# Editing a nanobody against a metal-sulfur cluster assembly factor

How does a binder cover a surface where greasy side chains lie among acidic and basic ones? Nonpolar groups favor burial, while charged groups resist leaving water unless they find a partner. This is the problem posed by a largely helical site on a metal-sulfur cluster assembly factor from Bacteria candidate phyla. All structures and effects on binding described here are predicted by computation, and none is measured.

Target sequence, possibly one domain of the protein: MEKKTKYNFGEKHLYYKILNRVLDPELGIGVADMGLIYDVKVDKKGFAHVVMTLTSMGCPLAPDIAADIDSIMRTTKGVKDVDIEVVWDPPWTPDKMKPEIKEMLFGC

Starting nanobody: QVQLQESGGGLVQAGGSLRLSCAASGQTPSGPSMGWFRQAPGKEREFVALIFSIRGNQYYADSVQGRFTISRDNAETTVYLQMNSLKPEDTAVYYCAAFVRDPNNFFKLYDYWGQGTQVTVSS

Predicted structure:
């Protein structure tokens, strides 16, 4: 199955480090290191659009994760409004984690 | 549906302290993500301090780190900003913000803002 990525997010992205201050509540790992952030775009008017996913659809803290992401995006200069989009495609897998974090948690 | 009421602003001499309060009322969940921002005349609004919904973690702008402390009451509907060692450059209108989920759609978020409270630090 060919991976089609319309999303562009990784360790070199401007917002990676700041978003990584928001922790996954189960593992205590930053949401960016977890691979939960698929994309971040900020337009010239300061509207930020964050595309994210979750490790499972049943996470009871999912809205709180999204709220913390929203709030920390607003701490950056030039961001005046934030929209959070939660998607399930592509589904999250452990392979989306930062390799060092995945190896630390699972030994691979 | 969420109303934020700020208090505690005023005039203080450099080196002094103030404590701002922000009470959230209406249909708020316990412990929402909340923070403080400020805007000085002729400048863009800037971040001051944030308290997260998850684990109550705190995050500060570099310019206030070590001088300001954000905290939340036991009911988690009121957020405070303790401002110590105040400097004239801290003069601004301080705004409280809350980032609250829609009770009917947990992934729809609303940002609520207070009217602002003036803090003036004289030299």
């Amino acid at each position: 199955m060919e991976k089609k990525t319309k999303y562009n997010f990784g360790e070199k992205h401007l917002y990676y480090k700041i978003l990584n201050r928001v922790l996954d509540p189960e593992l205590g790992i930053g949401v960016a290191d977890m691979g939960l952030i698929y994309d971040v775009k900020v337009d010239k008017k300061g509207f930020a659009h964050v595309v994210m996913t979750l490790t499972s659809m049943g996470c009871p803290l999912a809205p709180d994760i999204a709220a913390d992401i929203d709030s920390i995006m607003r701490t950056t200069k030039g961001v005046k409004d934030v929209d959070i989009e939660v998607v399930w495609d592509p589904p999250w897998t452990p392979d989306k984690m930062k390799p060092e974090i995945k190896e630390m948690l699972f030994g691979c | 549906q969420v109303q934020l009421q700020e208090s505690g602003g005023g005039l203080v001499q450099a080196g002094g302290s103030l404590r701002l309060s922000c009470a959230a009322s209406g249909q708020t969940p316990s412990g929402p993500s909340m923070g403080w921002f400020r805007q000085a005349p002729g400048k863009e609004r800037e971040f001051v301090a944030l308290i997260f919904s998850i684990r109550g973690n705190q995050y500060y702008a570099d310019s206030v780190q070590g001088r300001f402390t954000i905290s939340r009451d036991n009911a988690e509907t009121t957020v405070y900003l303790q401002m110590n060692s105040l400097k004239p450059e801290d003069t601004a209108v301080y705004y409280c913000a809350a980032f609250v989920r829609d009770p009917n759609n947990f992934f729809k978020l609303y940002d609520y803002w207070g009217q602002g409270t003036q803090v003036t630090v004289s030299s």

Residues are numbered sequentially along each chain, not by an antibody scheme. Every edit is made in the binder, and each trial is compared with the reference, the best design so far.

## Trial 1: tryptophan in place of Asp111

Q: What happens when an acid in CDR3 becomes a large aromatic?

A: The design ranks worse and is set aside. Asp111 forms a salt bridge with target Arg74. Tryptophan lies against that arginine but cannot balance its charge, which probably explains the decline.

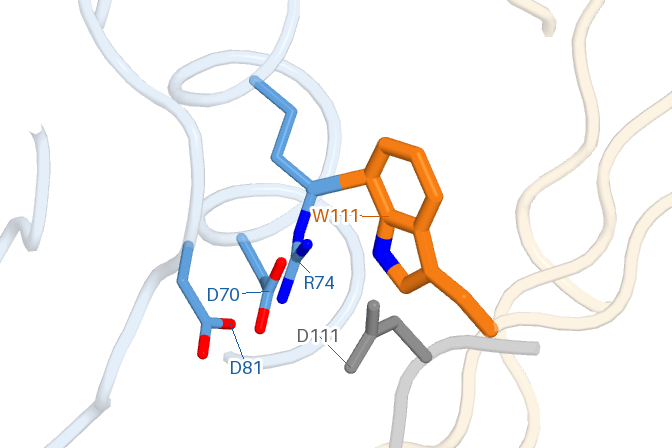
Tryptophan in place of Asp111 near target Asp70, Arg74 and Asp81, with the old side chain gray, the new one orange and target residues blue. Dashes in these pictures mark polar contacts in a single prediction; the text counts only contacts that most of the models share.

## Trial 2: valine in place of Asn57, leucine in place of Tyr59, glutamine in place of Asp111

Q: How do two aliphatic residues in CDR2 fare alongside an amide in CDR3?

A: Together they rank far worse. In the reference, Asn57 only grazes target Leu23, Tyr59 covers target Ile18, Arg21, Ile72 and Thr75, and Asp111 pairs with target Arg74. The variant cannot be placed reliably on the target. Losing both the ring and the charge is a plausible cause, but no single edit can be blamed.

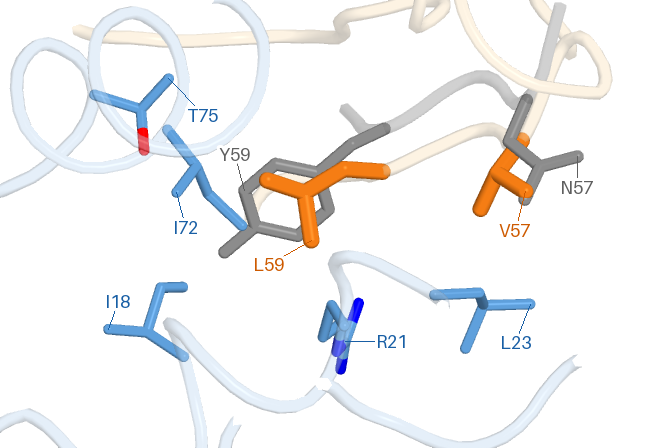
Leucine in place of Tyr59 and valine in place of Asn57, with target Ile18, Arg21, Leu23, Ile72 and Thr75.

## Trial 3: leucine in place of Ile54, leucine in place of Phe99

Q: Does leucine suit these hydrophobic positions in CDR2 and CDR3?

A: The ranking is about level, so the reference stays. Like isoleucine, Leu54 meets target Pro25, Asp64 and Ile65 and makes a backbone hydrogen bond to target Asp68. It also reaches target Leu61. Leu99 takes over the ring's contacts with target Ser71 and Arg74, suggesting that nonpolar bulk suffices there.

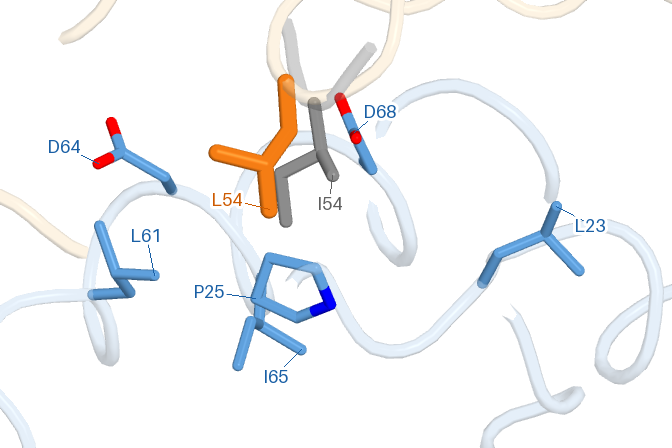
Leucine in place of Ile54, with target Leu23, Pro25, Leu61, Asp64, Ile65 and Asp68.

## Trial 4: threonine in place of Leu50, serine in place of Arg55, glutamine in place of Tyr59

Q: What do smaller, polar side chains do in CDR2?

A: This variant ranks far worse. In the reference, Leu50 rests on target Ser71 and Ile72, Arg55 hydrogen-bonds to the backbone of target Pro25, and Tyr59 covers the patch around target Ile18. No dependable binding position emerges after the edits. Removing nonpolar cover near target Ile72 may be responsible, though the edits are not tested separately.

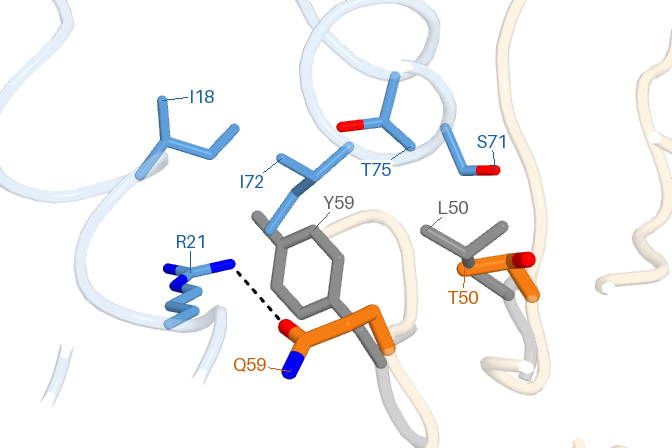
Glutamine in place of Tyr59 and threonine in place of Leu50, with target Ile18, Arg21, Ser71, Ile72 and Thr75.

## Trial 5: alanine in place of Ser33

Q: How much does this CDR1 hydroxyl matter?

A: The design ranks about the same and is not adopted. Ser33 hydrogen-bonds to target Asp68 and Ser71, which alanine merely brushes. Those bonds seem to add little, perhaps because water serves the same groups equally well.

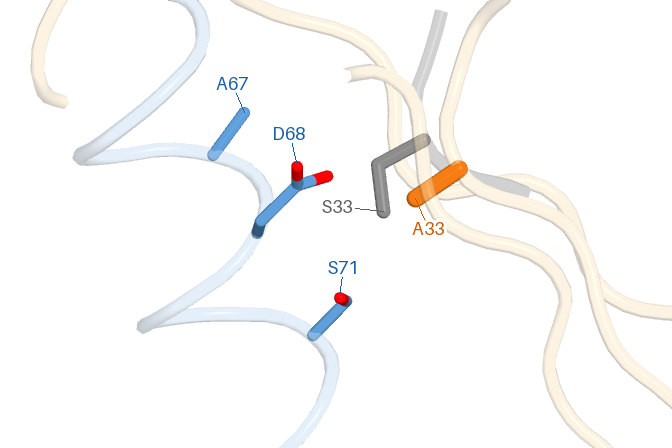
Alanine in place of Ser33, with target Ala67, Asp68 and Ser71.

## Trial 6: tryptophan in place of Leu109

Q: What does more bulk do at this point in CDR3?

A: It ranks worse. Leu109 sits against target Ala67 and Asp70. Tryptophan leaves Ala67, reaches target Ala66 and Ile84, and hydrogen-bonds to Asp70. The added contacts do not explain the drop, though the large ring may fit awkwardly against the helix.

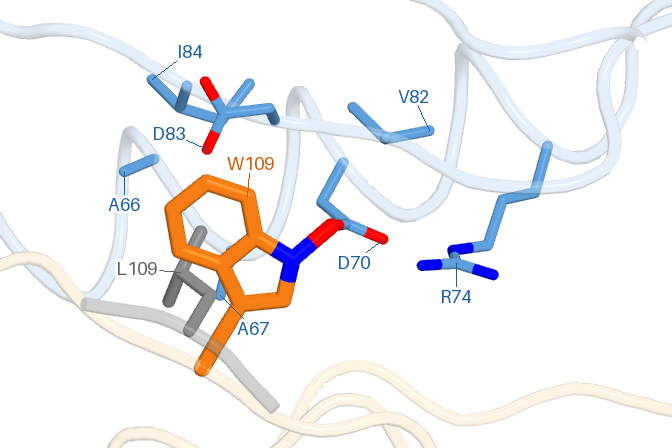
Tryptophan in place of Leu109, with target Ala66, Ala67, Asp70, Arg74, Val82, Asp83 and Ile84.

## Trial 7: arginine in place of Asp111

Q: What follows from reversing this CDR3 charge?

A: The result ranks far worse. The complex becomes too uncertain to read contacts from. A positive side chain where aspartate pairs with target Arg74 would turn attraction into repulsion, which fits a larger penalty than neutral tryptophan brings.

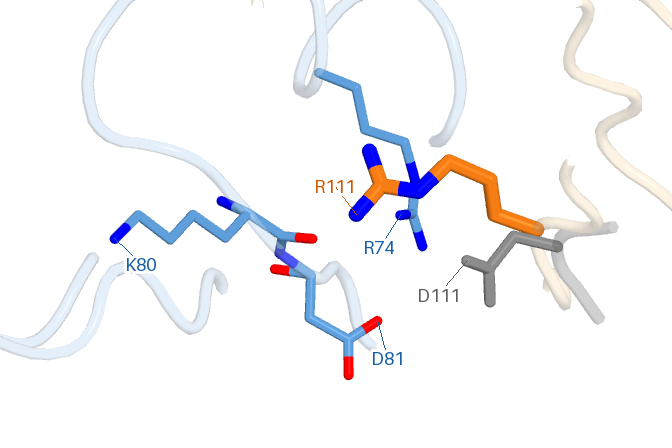
Arginine in place of Asp111, laid onto the earlier design's pose, with target Arg74, Lys80 and Asp81.

## Trial 8: leucine in place of Arg101, leucine in place of Phe106

Q: How do leucines compare with a base and a ring in CDR3?

A: The pair ranks worse. Both positions still touch target Pro63, but the salt bridge from Arg101 to target Asp64 disappears. The cost could come from that lost pairing, the lost ring or both.

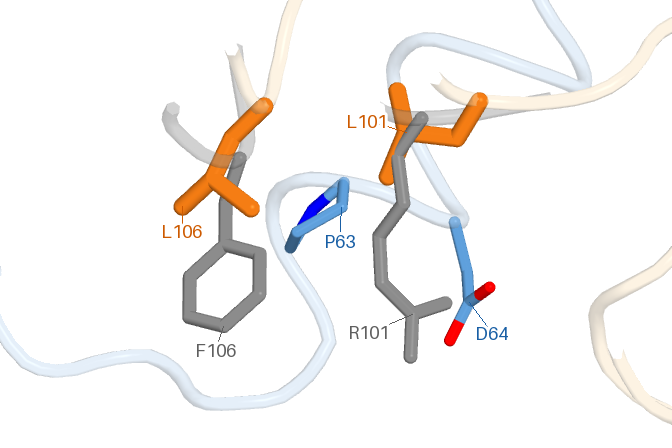
Leucine in place of Arg101 and of Phe106, with target Pro63 and Asp64.

## Trial 9: asparagine in place of Arg55

Q: What comes of a short, neutral side chain here in CDR2?

A: The design ranks better and becomes the reference. Arginine's hydrogen bond to the backbone of target Pro25 goes, and asparagine makes no lasting contact. Meanwhile in CDR3, Phe107 gains contact with target Pro63, Lys108 hydrogen-bonds to the backbone of target Val82, and the backbone of Leu109 bonds to target Arg74. The benefit may therefore be indirect, through a shift in how the binder sits.

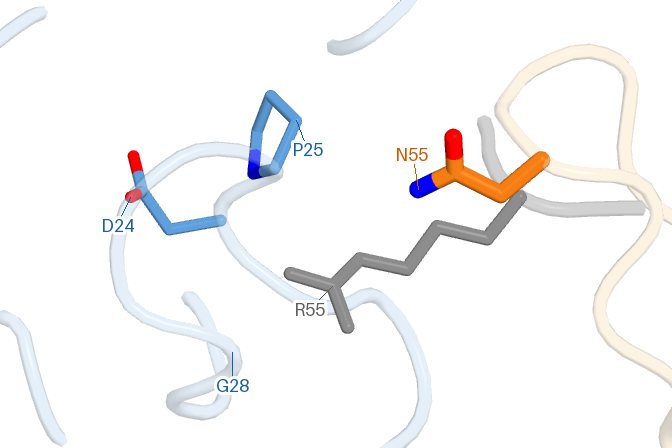
Asparagine in place of Arg55, with target Asp24, Pro25 and Gly28.

## Trial 10: tyrosine in place of Phe99

Q: Does adding a hydroxyl to this CDR3 ring make a difference?

A: The ranking hardly moves, and the reference stands. Either ring lies against target Ser71 and Arg74, and the hydroxyl finds no evident partner. Binder Leu109 loses its contact with that serine at no apparent cost.

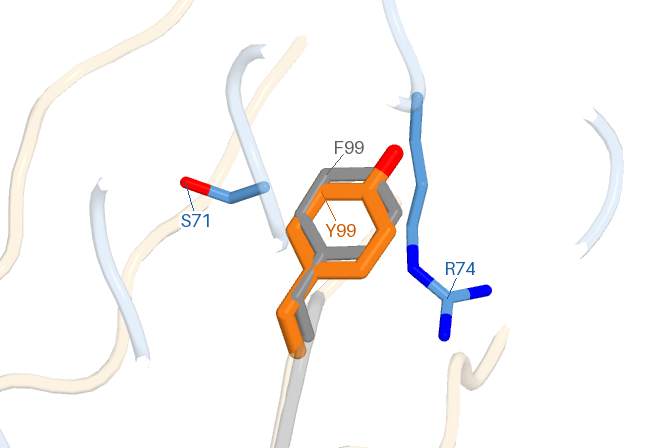
Tyrosine in place of Phe99, with target Ser71 and Arg74.

## Trial 11: arginine in place of Tyr59

Q: How does a long, basic side chain compare with this CDR2 ring?

A: Arginine ranks worse. It keeps tyrosine's contacts with target Ile18, Arg21 and Ile72, but brings a positive charge close to that of Arg21. The salt bridge from binder Asp111 to target Arg74 also breaks. Repulsion probably unsettles the interface.

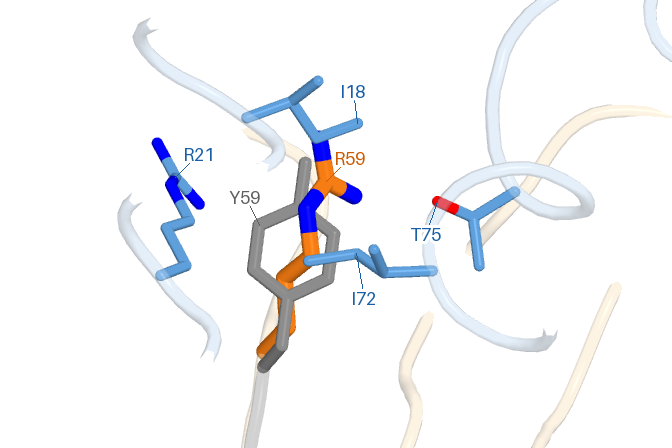
Arginine in place of Tyr59, with target Ile18, Arg21, Ile72 and Thr75.

## Trial 12: asparagine in place of Lys108

Q: What is the effect of shortening and neutralizing this CDR3 residue?

A: The variant ranks worse. Although lysine lies near the like charge of target Arg74, it forms a salt bridge with target Asp81 and bonds to the backbone of target Val82. Asparagine only skims target Asp83, and binder Leu109 loses its backbone bond to Arg74. Lysine's reach and charge appear to outweigh the repulsion.

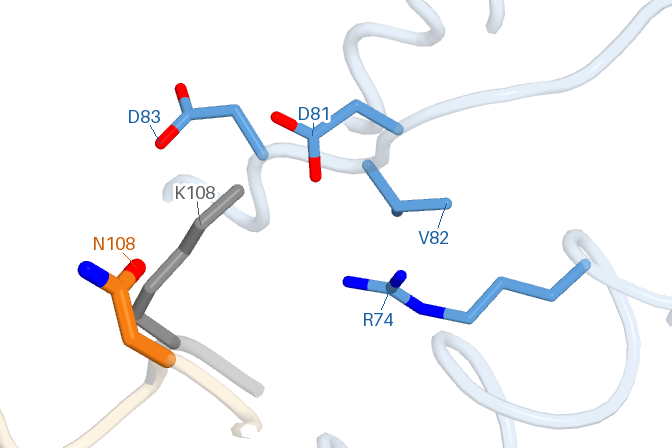
Asparagine in place of Lys108, with target Arg74, Asp81, Val82 and Asp83.

## Trial 13: proline in place of Ser33, leucine in place of Phe52

Q: How does a rigid residue in CDR1 combine with a smaller one in CDR2?

A: The combination ranks better, and both edits enter the reference. Proline trades serine's hydrogen bonds for close contact with target Ala67 and Ser71. Leucine keeps phenylalanine's contact with target Asp68 but loses target Val22 and Ile72. Binder Ile54 gains target Pro25, while binder Ser53 and Lys108 each give up a hydrogen bond. A snugger fit to the helix is possible, but the contacts do not clearly explain the gain, and neither edit can take sole credit.

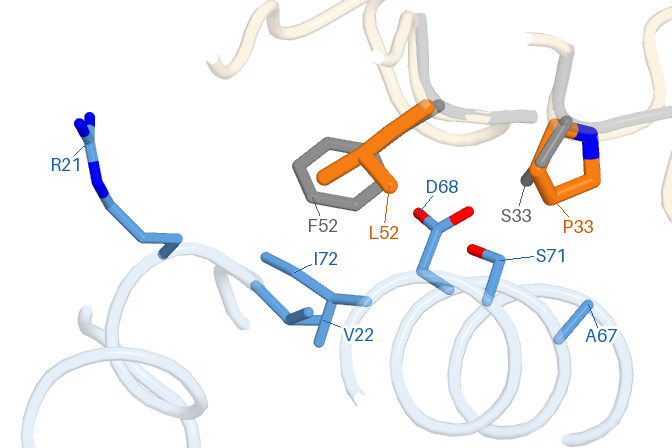
Leucine in place of Phe52 and proline in place of Ser33, with target Arg21, Val22, Ala67, Asp68, Ser71 and Ile72.

## Trial 14: tryptophan in place of Phe99, isoleucine in place of Phe107

Q: What if one CDR3 ring grows while another becomes a branched chain?

A: The design ranks worse. Trp99 keeps the contacts with target Ser71 and Arg74. Phe107 spans target Ala62, Pro63, Ala66 and Val86, whereas isoleucine makes only glancing contact with target Ile84 and Val86. Either the extra bulk or the looser fit could be responsible.

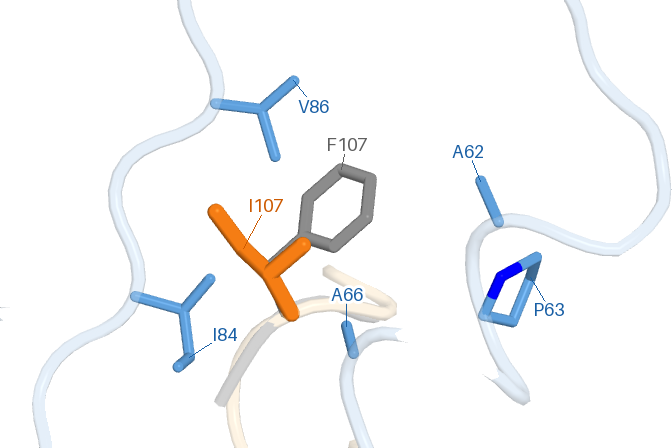
Isoleucine in place of Phe107, with target Ala62, Pro63, Ala66, Ile84 and Val86.

## Trial 15: valine in place of Phe107

Q: How does a small branched residue fare here on its own?

A: It ranks roughly even with the reference, which is retained. Valine gives up the ring's contacts and settles against target Ile84 on the strand. Binder Phe106 picks up target Ala62 and Ala66, so the neighboring ring seems to compensate.

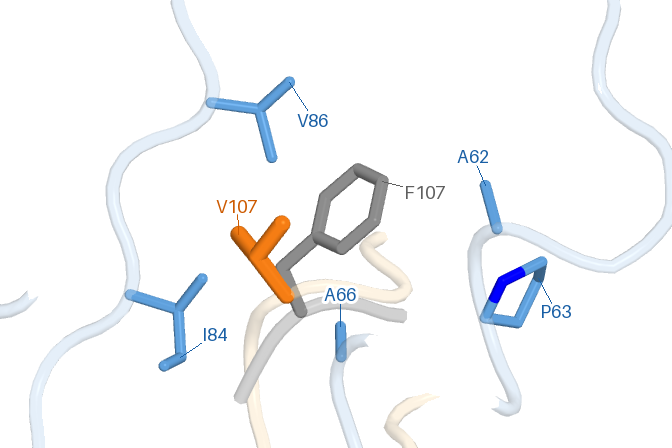
Valine in place of Phe107, with target Ala62, Pro63, Ala66, Ile84 and Val86.

## Trial 16: arginine in place of Asn55, valine in place of Phe107, valine in place of Leu109

Q: What happens when the CDR2 arginine returns alongside two CDR3 valines?

A: There is no clear change in rank, and the edits are dropped. Arg55 regains its bond to the backbone of target Pro25. Val107 keeps only target Val86, and Val109 keeps target Asp70 but loses Ala67. Since arginine ranks below asparagine in trial 9, opposing effects may be canceling.

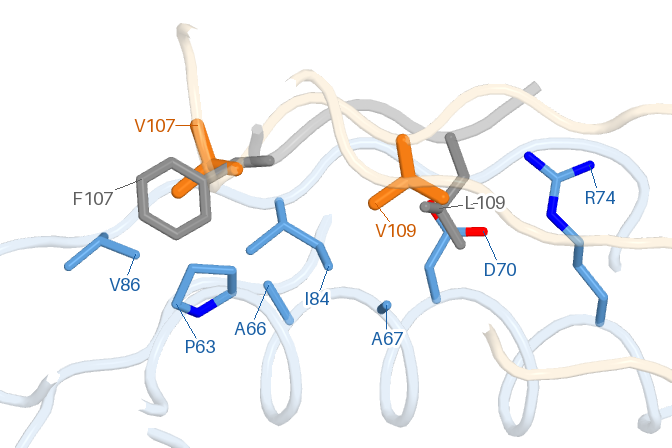
Valine in place of Phe107 and of Leu109, with target Pro63, Ala66, Ala67, Asp70, Arg74, Ile84 and Val86.

## Trial 17: proline in place of Arg101, valine in place of Phe107, valine in place of Leu109

Q: How do the same valines fare with a proline in CDR3?

A: This design ranks better, and all three edits are kept. Proline gives up the salt bridge to target Asp64, keeps target Pro63 and adds Ala67. Binder Ser53 now hydrogen-bonds to Asp64. Val107 meets target Ile84 and Val86, and Val109 retains target Ala67 and Asp70. Proline may steady the loop while serine satisfies the acid, so losing that salt bridge, as in trial 8, need not be costly. No variant isolates proline's share.

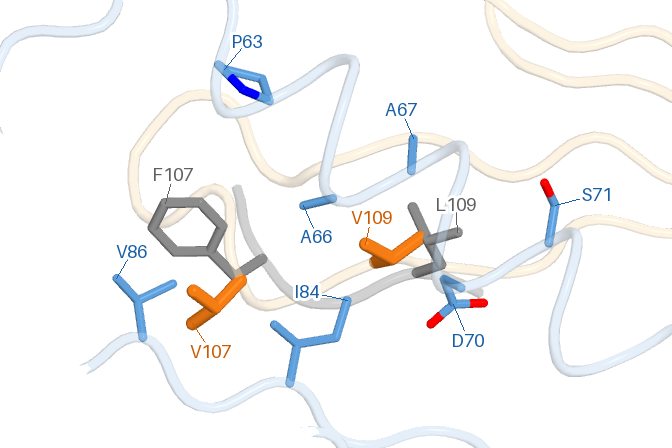
Valine in place of Phe107 and of Leu109, with target Pro63, Ala66, Ala67, Asp70, Ser71, Ile84 and Val86.

## The best design

The design from trial 17 is the best overall. It ranks far better than the start, and its interface is predicted with confidence. It carries Pro33, Leu52, Asn55, Pro101, Val107 and Val109.

Final sequence: QVQLQESGGGLVQAGGSLRLSCAASGQTPSGPPMGWFRQAPGKEREFVALILSINGNQYYADSVQGRFTISRDNAETTVYLQMNSLKPEDTAVYYCAAFVPDPNNFVKVYDYWGQGTQVTVSS

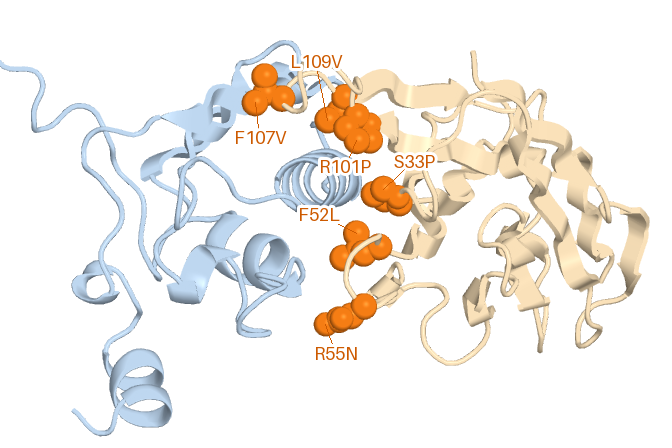
The whole final complex, with the target pale blue, the binder pale orange and side chains that differ from the start as orange spheres.

## What this target wants from a binder

The predictions favor compact, nonpolar side chains along the target helix running from Ala62 to Thr75, supplied here by binder Pro33, Leu50, Leu52, Pro101 and Val109. Binder Ser53 and the backbone of Ile54 provide hydrogen bonds to the helix's acids, Asp64 and Asp68.

Around that center, the favored design has tyrosine at binder position 59 over target Ile18 and Ile72, and an aliphatic residue at 54 against target Pro25 and Ile65. Phe106 covers the region of target Pro63, while Val107 meets the strand. Position 99 appears to accept phenylalanine, tyrosine or leucine.

Among charges, the predictions favor aspartate at binder position 111 opposite target Arg74, lysine over asparagine at 108, and neutral asparagine over arginine at 55. They disfavor arginine at 59 or 111, where it faces a target arginine, tryptophan at 109 or 111, and combined edits that strip the nonpolar cover from around target Ile72.